Interviewer: The target is a bacterial MucR family transcriptional regulator: MSESSQEDKNREELLGLTSEIVAAHVSNNTVAVGDLPDLIERVYRTLASVGSEQESRSDRPVPAVPAKQSVTPDYIICLEDGKKLKMLKRHLKTAYNLTPEEYRERWGLPPDYPMVSPNYAKQRSKLAKEIGLGTRSRRGGE

The starting nanobody, numbered sequentially along its chain, is: QVQLVESGGGLVQAGGSLRLSCAASGSVDDDDIWGWYRQAPGKQRELVAAIFDDGSTKYADSVKGRFTLSRDNAKNTVYLQMNSLKPEDTAVYYCNVFVNEDYWGQGTQVTVSS

This is the structural model for those sequences.
């Protein structure tokens, strides 16, 4: 009951916007009278969905891509700007003055979220082993 | 695509010095990883020096203290300063950069006479 006045205001606003969009659409497009109720409902639900998404976005930043899609074998996509990078840590420092820990916290990323693309990490490991082989490591490691 | 051109090889007396250069054309970044490899006749190619994404350098023990790797990001060029050269350093030297895959130069001959 305490939120009923605020819901009525939001509903009235959405209905007004819905009416404007539908009126503009039917002014330029043929819509059968029987189809009008469905069109109104679709526009209303779409507007309500956008508003809810905007409120969610105002409480936290929106990433340039979904975080689960940001790591590929050859690059990491920076969530701040959508840039494809082999090495994220340097980019974060230079462009945003962010540490990896601050970046992970900002975007809700796991503590093991990579700062280097998987293939670039393999190349660094490969070169470190190749140099160690040339140094004649006594441990006999790779 | 990246193309690498080595230069600065040649014939030098033992104890002498050479500076190898490797210039890249194409898209390389300041944080790409560069390496110098060498291959003596009948031997496997070996990594001699590398410069990593953070600018740190590593060297094979056989050249530590004698060789210095540096990078000029404005020219997309890496240099290998080779001092106190020994006959064992005689090889074809190859420049490498890793940009998502390895790119290689054609090689430059270094011959150290005793």

Designer: All structures and mutation effects here are computed, not measured, with outcomes inferred from how a structure prediction model scores the interface.

Interviewer: What does D32R/F52T do to the nanobody?

Designer: It ranks worse. In CDR1, Asp32 forms a salt bridge with target Lys86 and a hydrogen bond to target Tyr120, while Phe52 in CDR2 rests against target Arg124 and Leu127. The mutant cannot be placed confidently. Reversing a charge beside lysine or removing a ring could each be responsible.

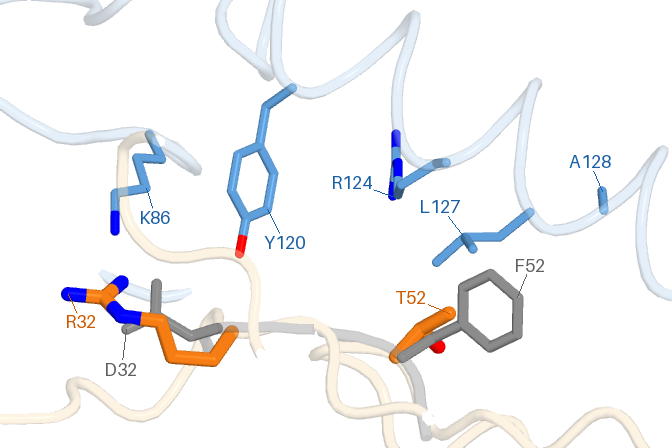
D32R/F52T overlaid on the parent pose near target Lys86, Tyr120, Arg124 and Leu127, with old side chains gray, new ones orange and target residues blue. In every panel, a dashed line is a polar contact in that particular model; the text counts only contacts that most of the models share.

Interviewer: And I33M/F98Y?

Designer: Predicted affinity is far higher, so this becomes the parent sequence. Met33 in CDR1 touches the same target residues as isoleucine: Tyr120, Gln123, Arg124 and Leu127. Tyr98 in CDR3 still lies against Tyr120 and Gln123, though a backbone hydrogen bond disappears. Binder Phe52 also reaches target Ala128. Such similar contacts neither explain the gain nor show which mutation supplies it.

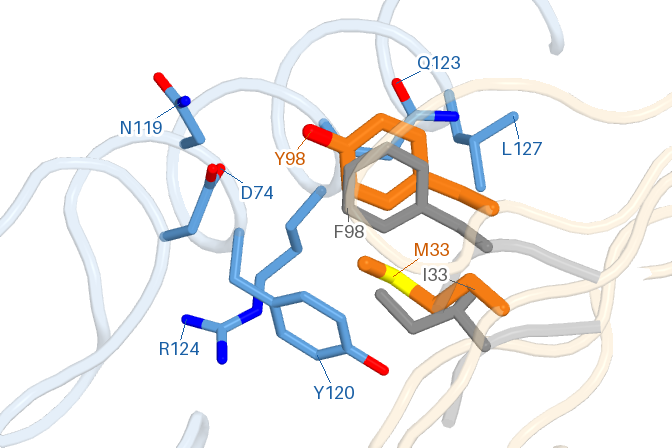
I33M/F98Y with target Tyr120, Gln123, Arg124 and Leu127.

Interviewer: How does F52Y/Y98L compare?

Designer: It is far inferior by the score, and no reliable pose emerges. Position 52 gains a hydroxyl near target Leu127 and Ala128, while position 98 loses the ring that meets target Tyr120 and Gln123. Either could disturb the fit.

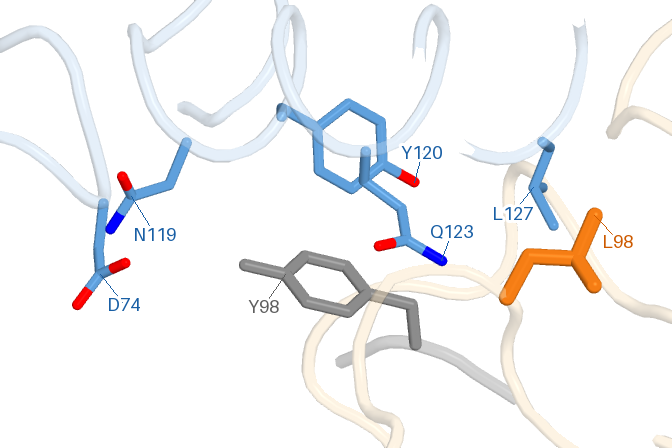
Y98L overlaid on the parent pose near target Tyr120 and Gln123.

Interviewer: What about D32P/N100D?

Designer: The pair is predicted to be deleterious. Proline gives up Asp32's salt bridge and hydrogen bond, only grazing target Tyr120. In CDR3, Asn100 touches target Asp74, but aspartate finds no stable partner, perhaps because the two acids repel.

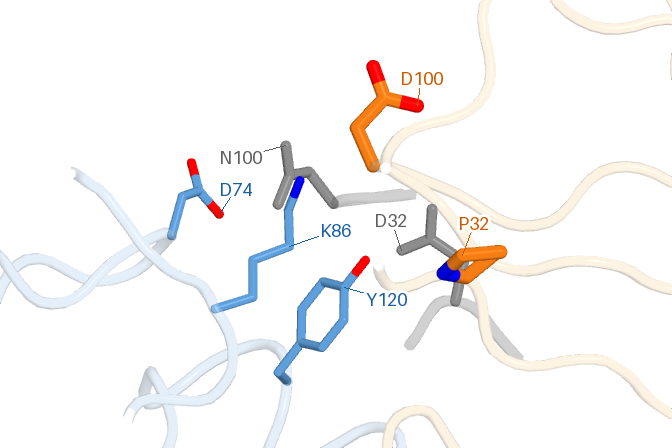
D32P/N100D with target Asp74, Lys86 and Tyr120.

Interviewer: What happens with D30W?

Designer: It is predicted to be neutral, and the parent sequence stays. Asp30 in CDR1 just brushes target Arg90, whereas tryptophan packs against it. Aromatic rings can pair well with arginine, but this added contact brings no evident benefit.

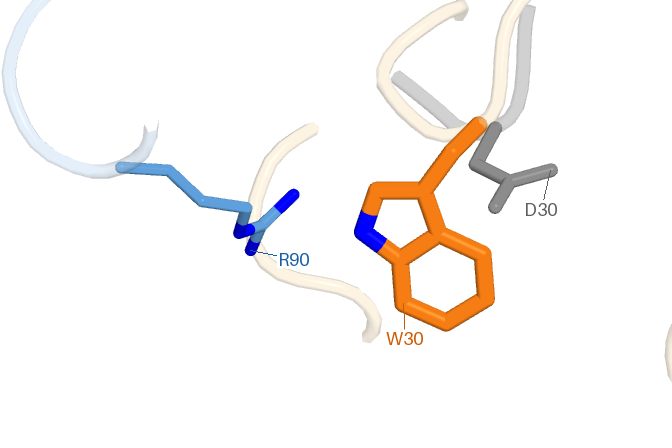
D30W with target Arg90.

Interviewer: And N100F?

Designer: This mutant ranks better and is carried forward. Asparagine reaches only target Asp74. Phenylalanine also meets target Tyr75, Lys86 and Tyr120, and there is a backbone hydrogen bond to Tyr120. The ring probably fills space between the target's loops and helix, covering aromatic surface and lysine's hydrocarbon stem.

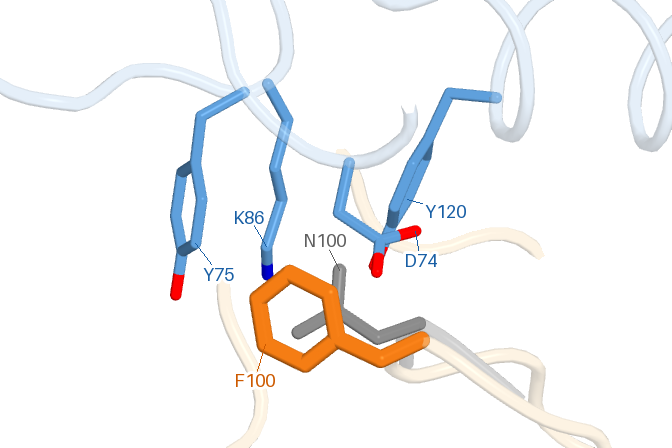
N100F with target Asp74, Tyr75, Lys86 and Tyr120.

Interviewer: Where does Y98F/F100D land?

Designer: Far below the parent sequence in the ranking. Phe98 keeps its packing with target Tyr120 and Gln123, but Asp100 holds none of the phenylalanine's contacts, and binder Asp32 loses its hydrogen bond. Trading a ring for an acid near target Asp74 is a likely cost, although the missing hydroxyl at 98 may matter too.

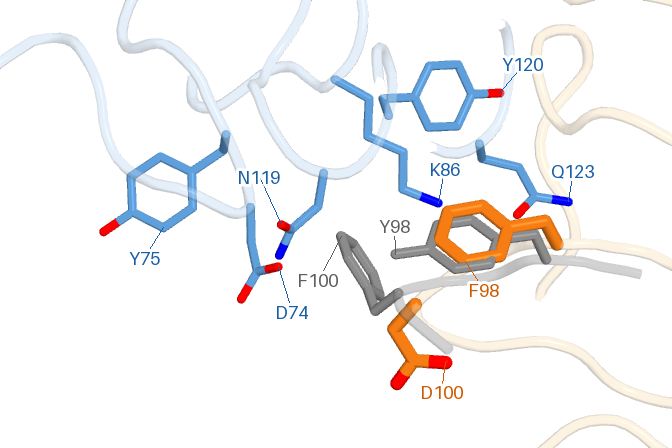
Y98F/F100D with target Asp74, Tyr75, Lys86, Tyr120 and Gln123.

Interviewer: What comes of M33I/K58G?

Designer: Predicted affinity falls sharply. In this comparison Met33 contacts target Gln123, Arg124 and Leu127, while isoleucine exchanges Gln123 for Tyr120. In CDR2, Lys58 leans on target Ile131, which glycine hardly reaches. Binder Asp32 and Phe100 also lose their hydrogen bonds to Tyr120. The two mutations' shares cannot be separated here.

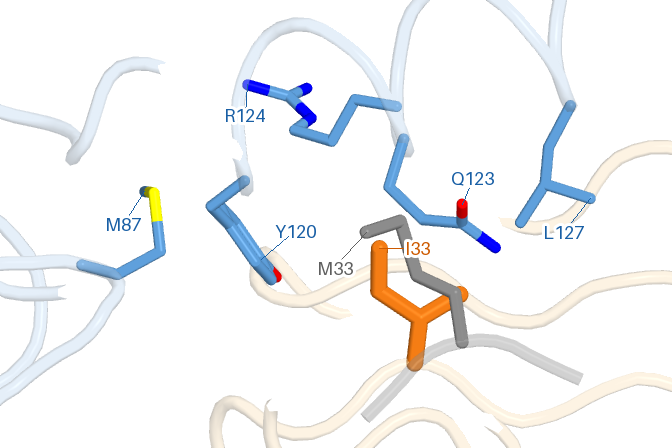
M33I with target Tyr120, Gln123, Arg124 and Leu127.

Interviewer: How about D102I?

Designer: It is inferior by the score. Asp102 in CDR3 pairs with target Lys126, whereas isoleucine cannot form that salt bridge and only skims target Gln123. Binder Asp32 and Phe100 lose hydrogen bonds as well, so the charge pair may help position the loops.

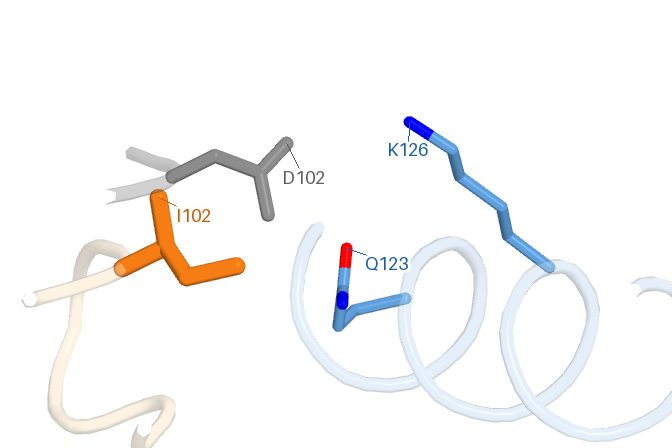
D102I with target Gln123 and Lys126.

Interviewer: What does Y98W give?

Designer: A much worse ranking. Tyr98 sits against target Tyr120 and Gln123, but with tryptophan the model finds no convincing arrangement. The double ring may be too bulky for that space.

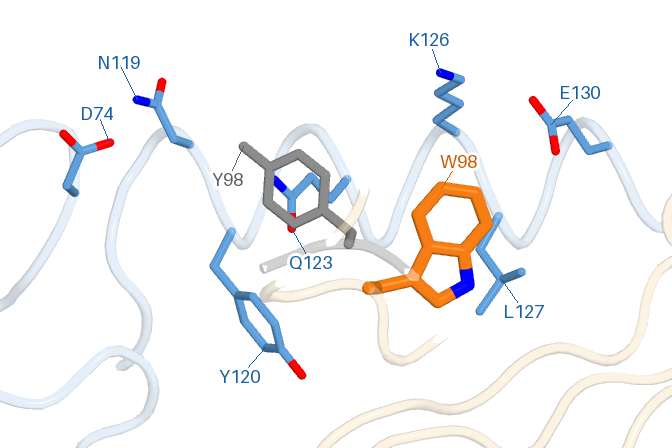
Y98W with target Asp74, Asn119, Tyr120 and Gln123.

Interviewer: And Y98S?

Designer: That is predicted to be strongly deleterious. Serine makes only glancing contact with target Lys86, Tyr120 and Gln123, and binder Phe100 loses its hold on Tyr120. A hydroxyl alone is apparently insufficient; the ring at 98 may also support its neighbour's placement.

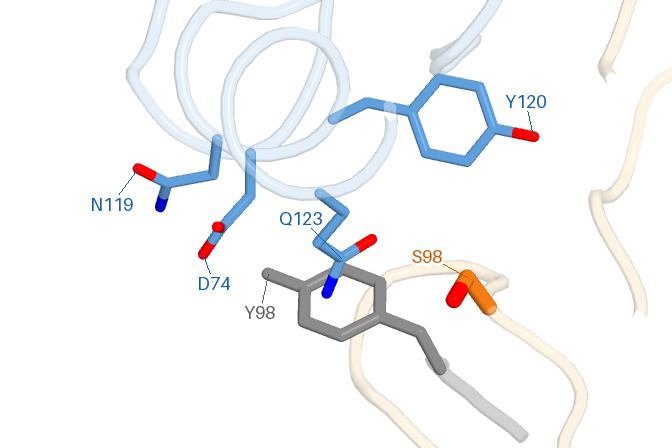
Y98S with target Asp74, Asn119, Tyr120 and Gln123.

Interviewer: How does F52Y/F100G fare?

Designer: Its predicted affinity is lower. Tyr52 stays against target Arg124 and Leu127 and hydrogen-bonds to the backbone of Ala128, but binder Lys58 leaves target Ile131. Gly100 retains the backbone hydrogen bond to target Tyr120 while losing all the ring's packing. That loss is a plausible cause, though Tyr52 is not assessed alone.

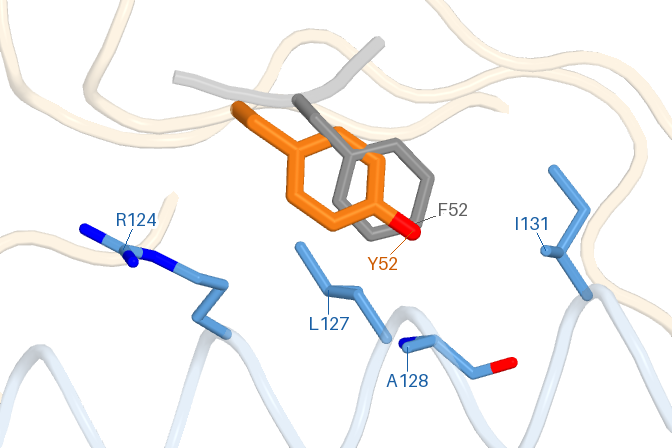
F52Y with target Arg124, Leu127, Ala128 and Ile131.

Interviewer: What about M33I by itself?

Designer: It ranks far worse, which isolates the value of methionine in this parent sequence. Isoleucine loses target Gln123 and gains packing and a backbone hydrogen bond with target Tyr120. Meanwhile binder Asp32 and Phe100 lose their hydrogen bonds to Tyr120, and Phe100 its packing there. Flexible, unbranched methionine probably fits along the helix while letting surrounding residues settle.

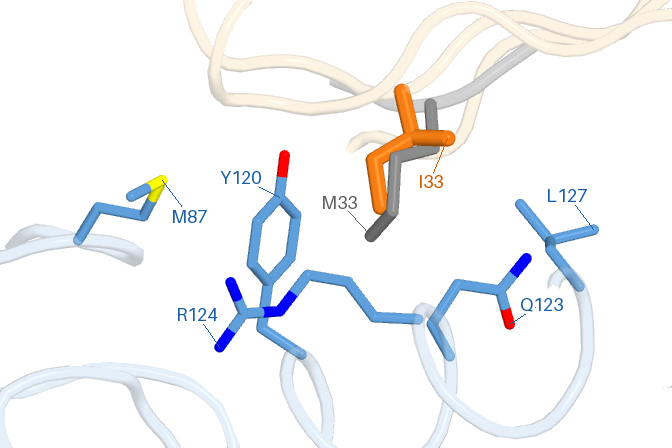
M33I with target Tyr120, Gln123, Arg124 and Leu127.

Interviewer: What is the effect of D53M?

Designer: It is superior by the score and joins the parent sequence. Asp53 in CDR2 touches target Met87 and forms a salt bridge with target Arg124. Methionine gives up the bridge but packs against target Lys86, Met87, Val116 and Tyr120, with a backbone hydrogen bond to Arg90. Covering this largely nonpolar patch seems to outweigh the charge pair.

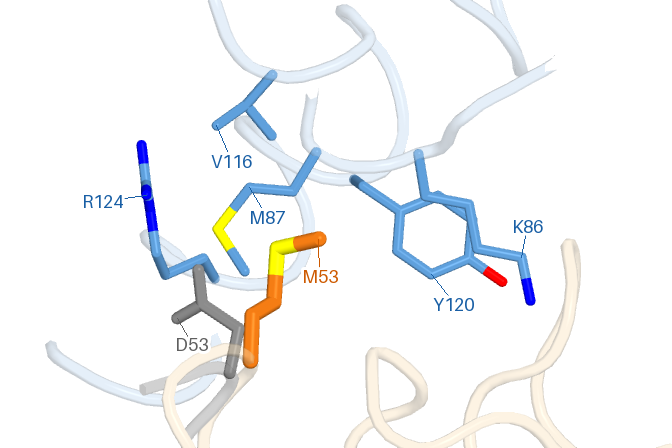
D53M with target Lys86, Met87, Val116, Tyr120 and Arg124.

Interviewer: And K58Y?

Designer: Predicted affinity is much lower. Tyrosine keeps lysine's contact with target Ile131 and adds Leu133, yet binder Asp31 loses its packing on target Met87 and its salt bridge with Arg90. The ring may shift the whole nanobody, since the local contacts don't account for the drop.

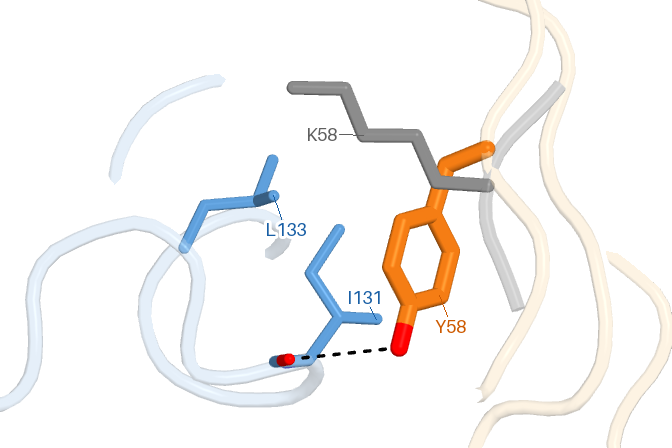
K58Y with target Ile131 and Leu133.

Interviewer: How does Y98W do with Met53 present?

Designer: Again it is far inferior by the score. No trustworthy pose replaces Tyr98's packing against target Tyr120 and Gln123, consistent with limited room there.

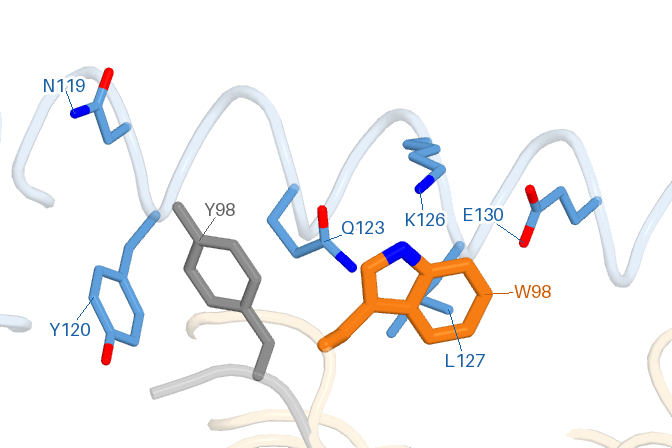
Y98W overlaid on the parent pose near target Asn119, Tyr120 and Gln123.

Interviewer: Which design ranks best overall?

Designer: The one carrying I33M/D53M/F98Y/N100F, which ranks far above the start and has a confidently predicted interface: QVQLVESGGGLVQAGGSLRLSCAASGSVDDDDMWGWYRQAPGKQRELVAAIFMDGSTKYADSVKGRFTLSRDNAKNTVYLQMNSLKPEDTAVYYCNVYVFEDYWGQGTQVTVSS

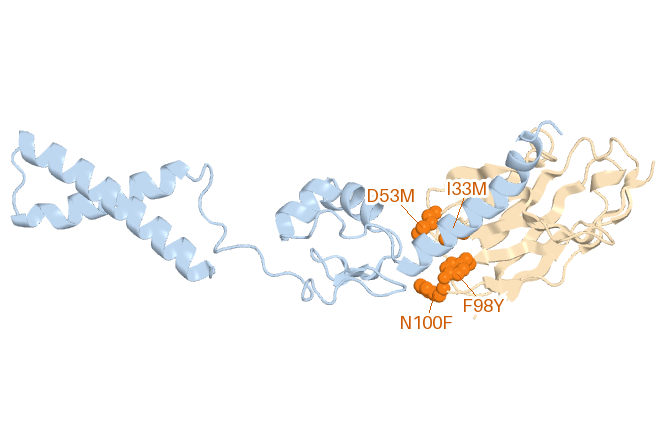
The final complex, with the target pale blue, the binder pale orange and side chains that differ from the start as orange spheres.

Interviewer: What does this target want from a binder?

Designer: The predictions favor close packing around target Tyr120 and along its helix through Gln123, Arg124 and Leu127. On the binder, that means flexible methionine at 33, a single aromatic ring at 98, where tyrosine is retained, and phenylalanine at 100 reaching target Tyr75 and Lys86. Methionine at 53 covers target Met87 and Val116, while Phe52 rests on Leu127.

Binder acids meet the target's positive charges: Asp29 and Asp32 with Lys86, Asp31 with Arg90, and Asp102 with Lys126. Only Asp102 is probed alone. Framework Tyr37, Leu47 and Asp61, none of them varied, extend the interface across target Glu130 to Thr135.

The predictions argue against isoleucine at 33 or 102, tryptophan or serine at 98, and tyrosine in place of Lys58. Evidence from paired mutations also discourages aspartate or glycine at 100 and replacing Asp32. Extra contacts appear to help only when the rest of the interface stays in place.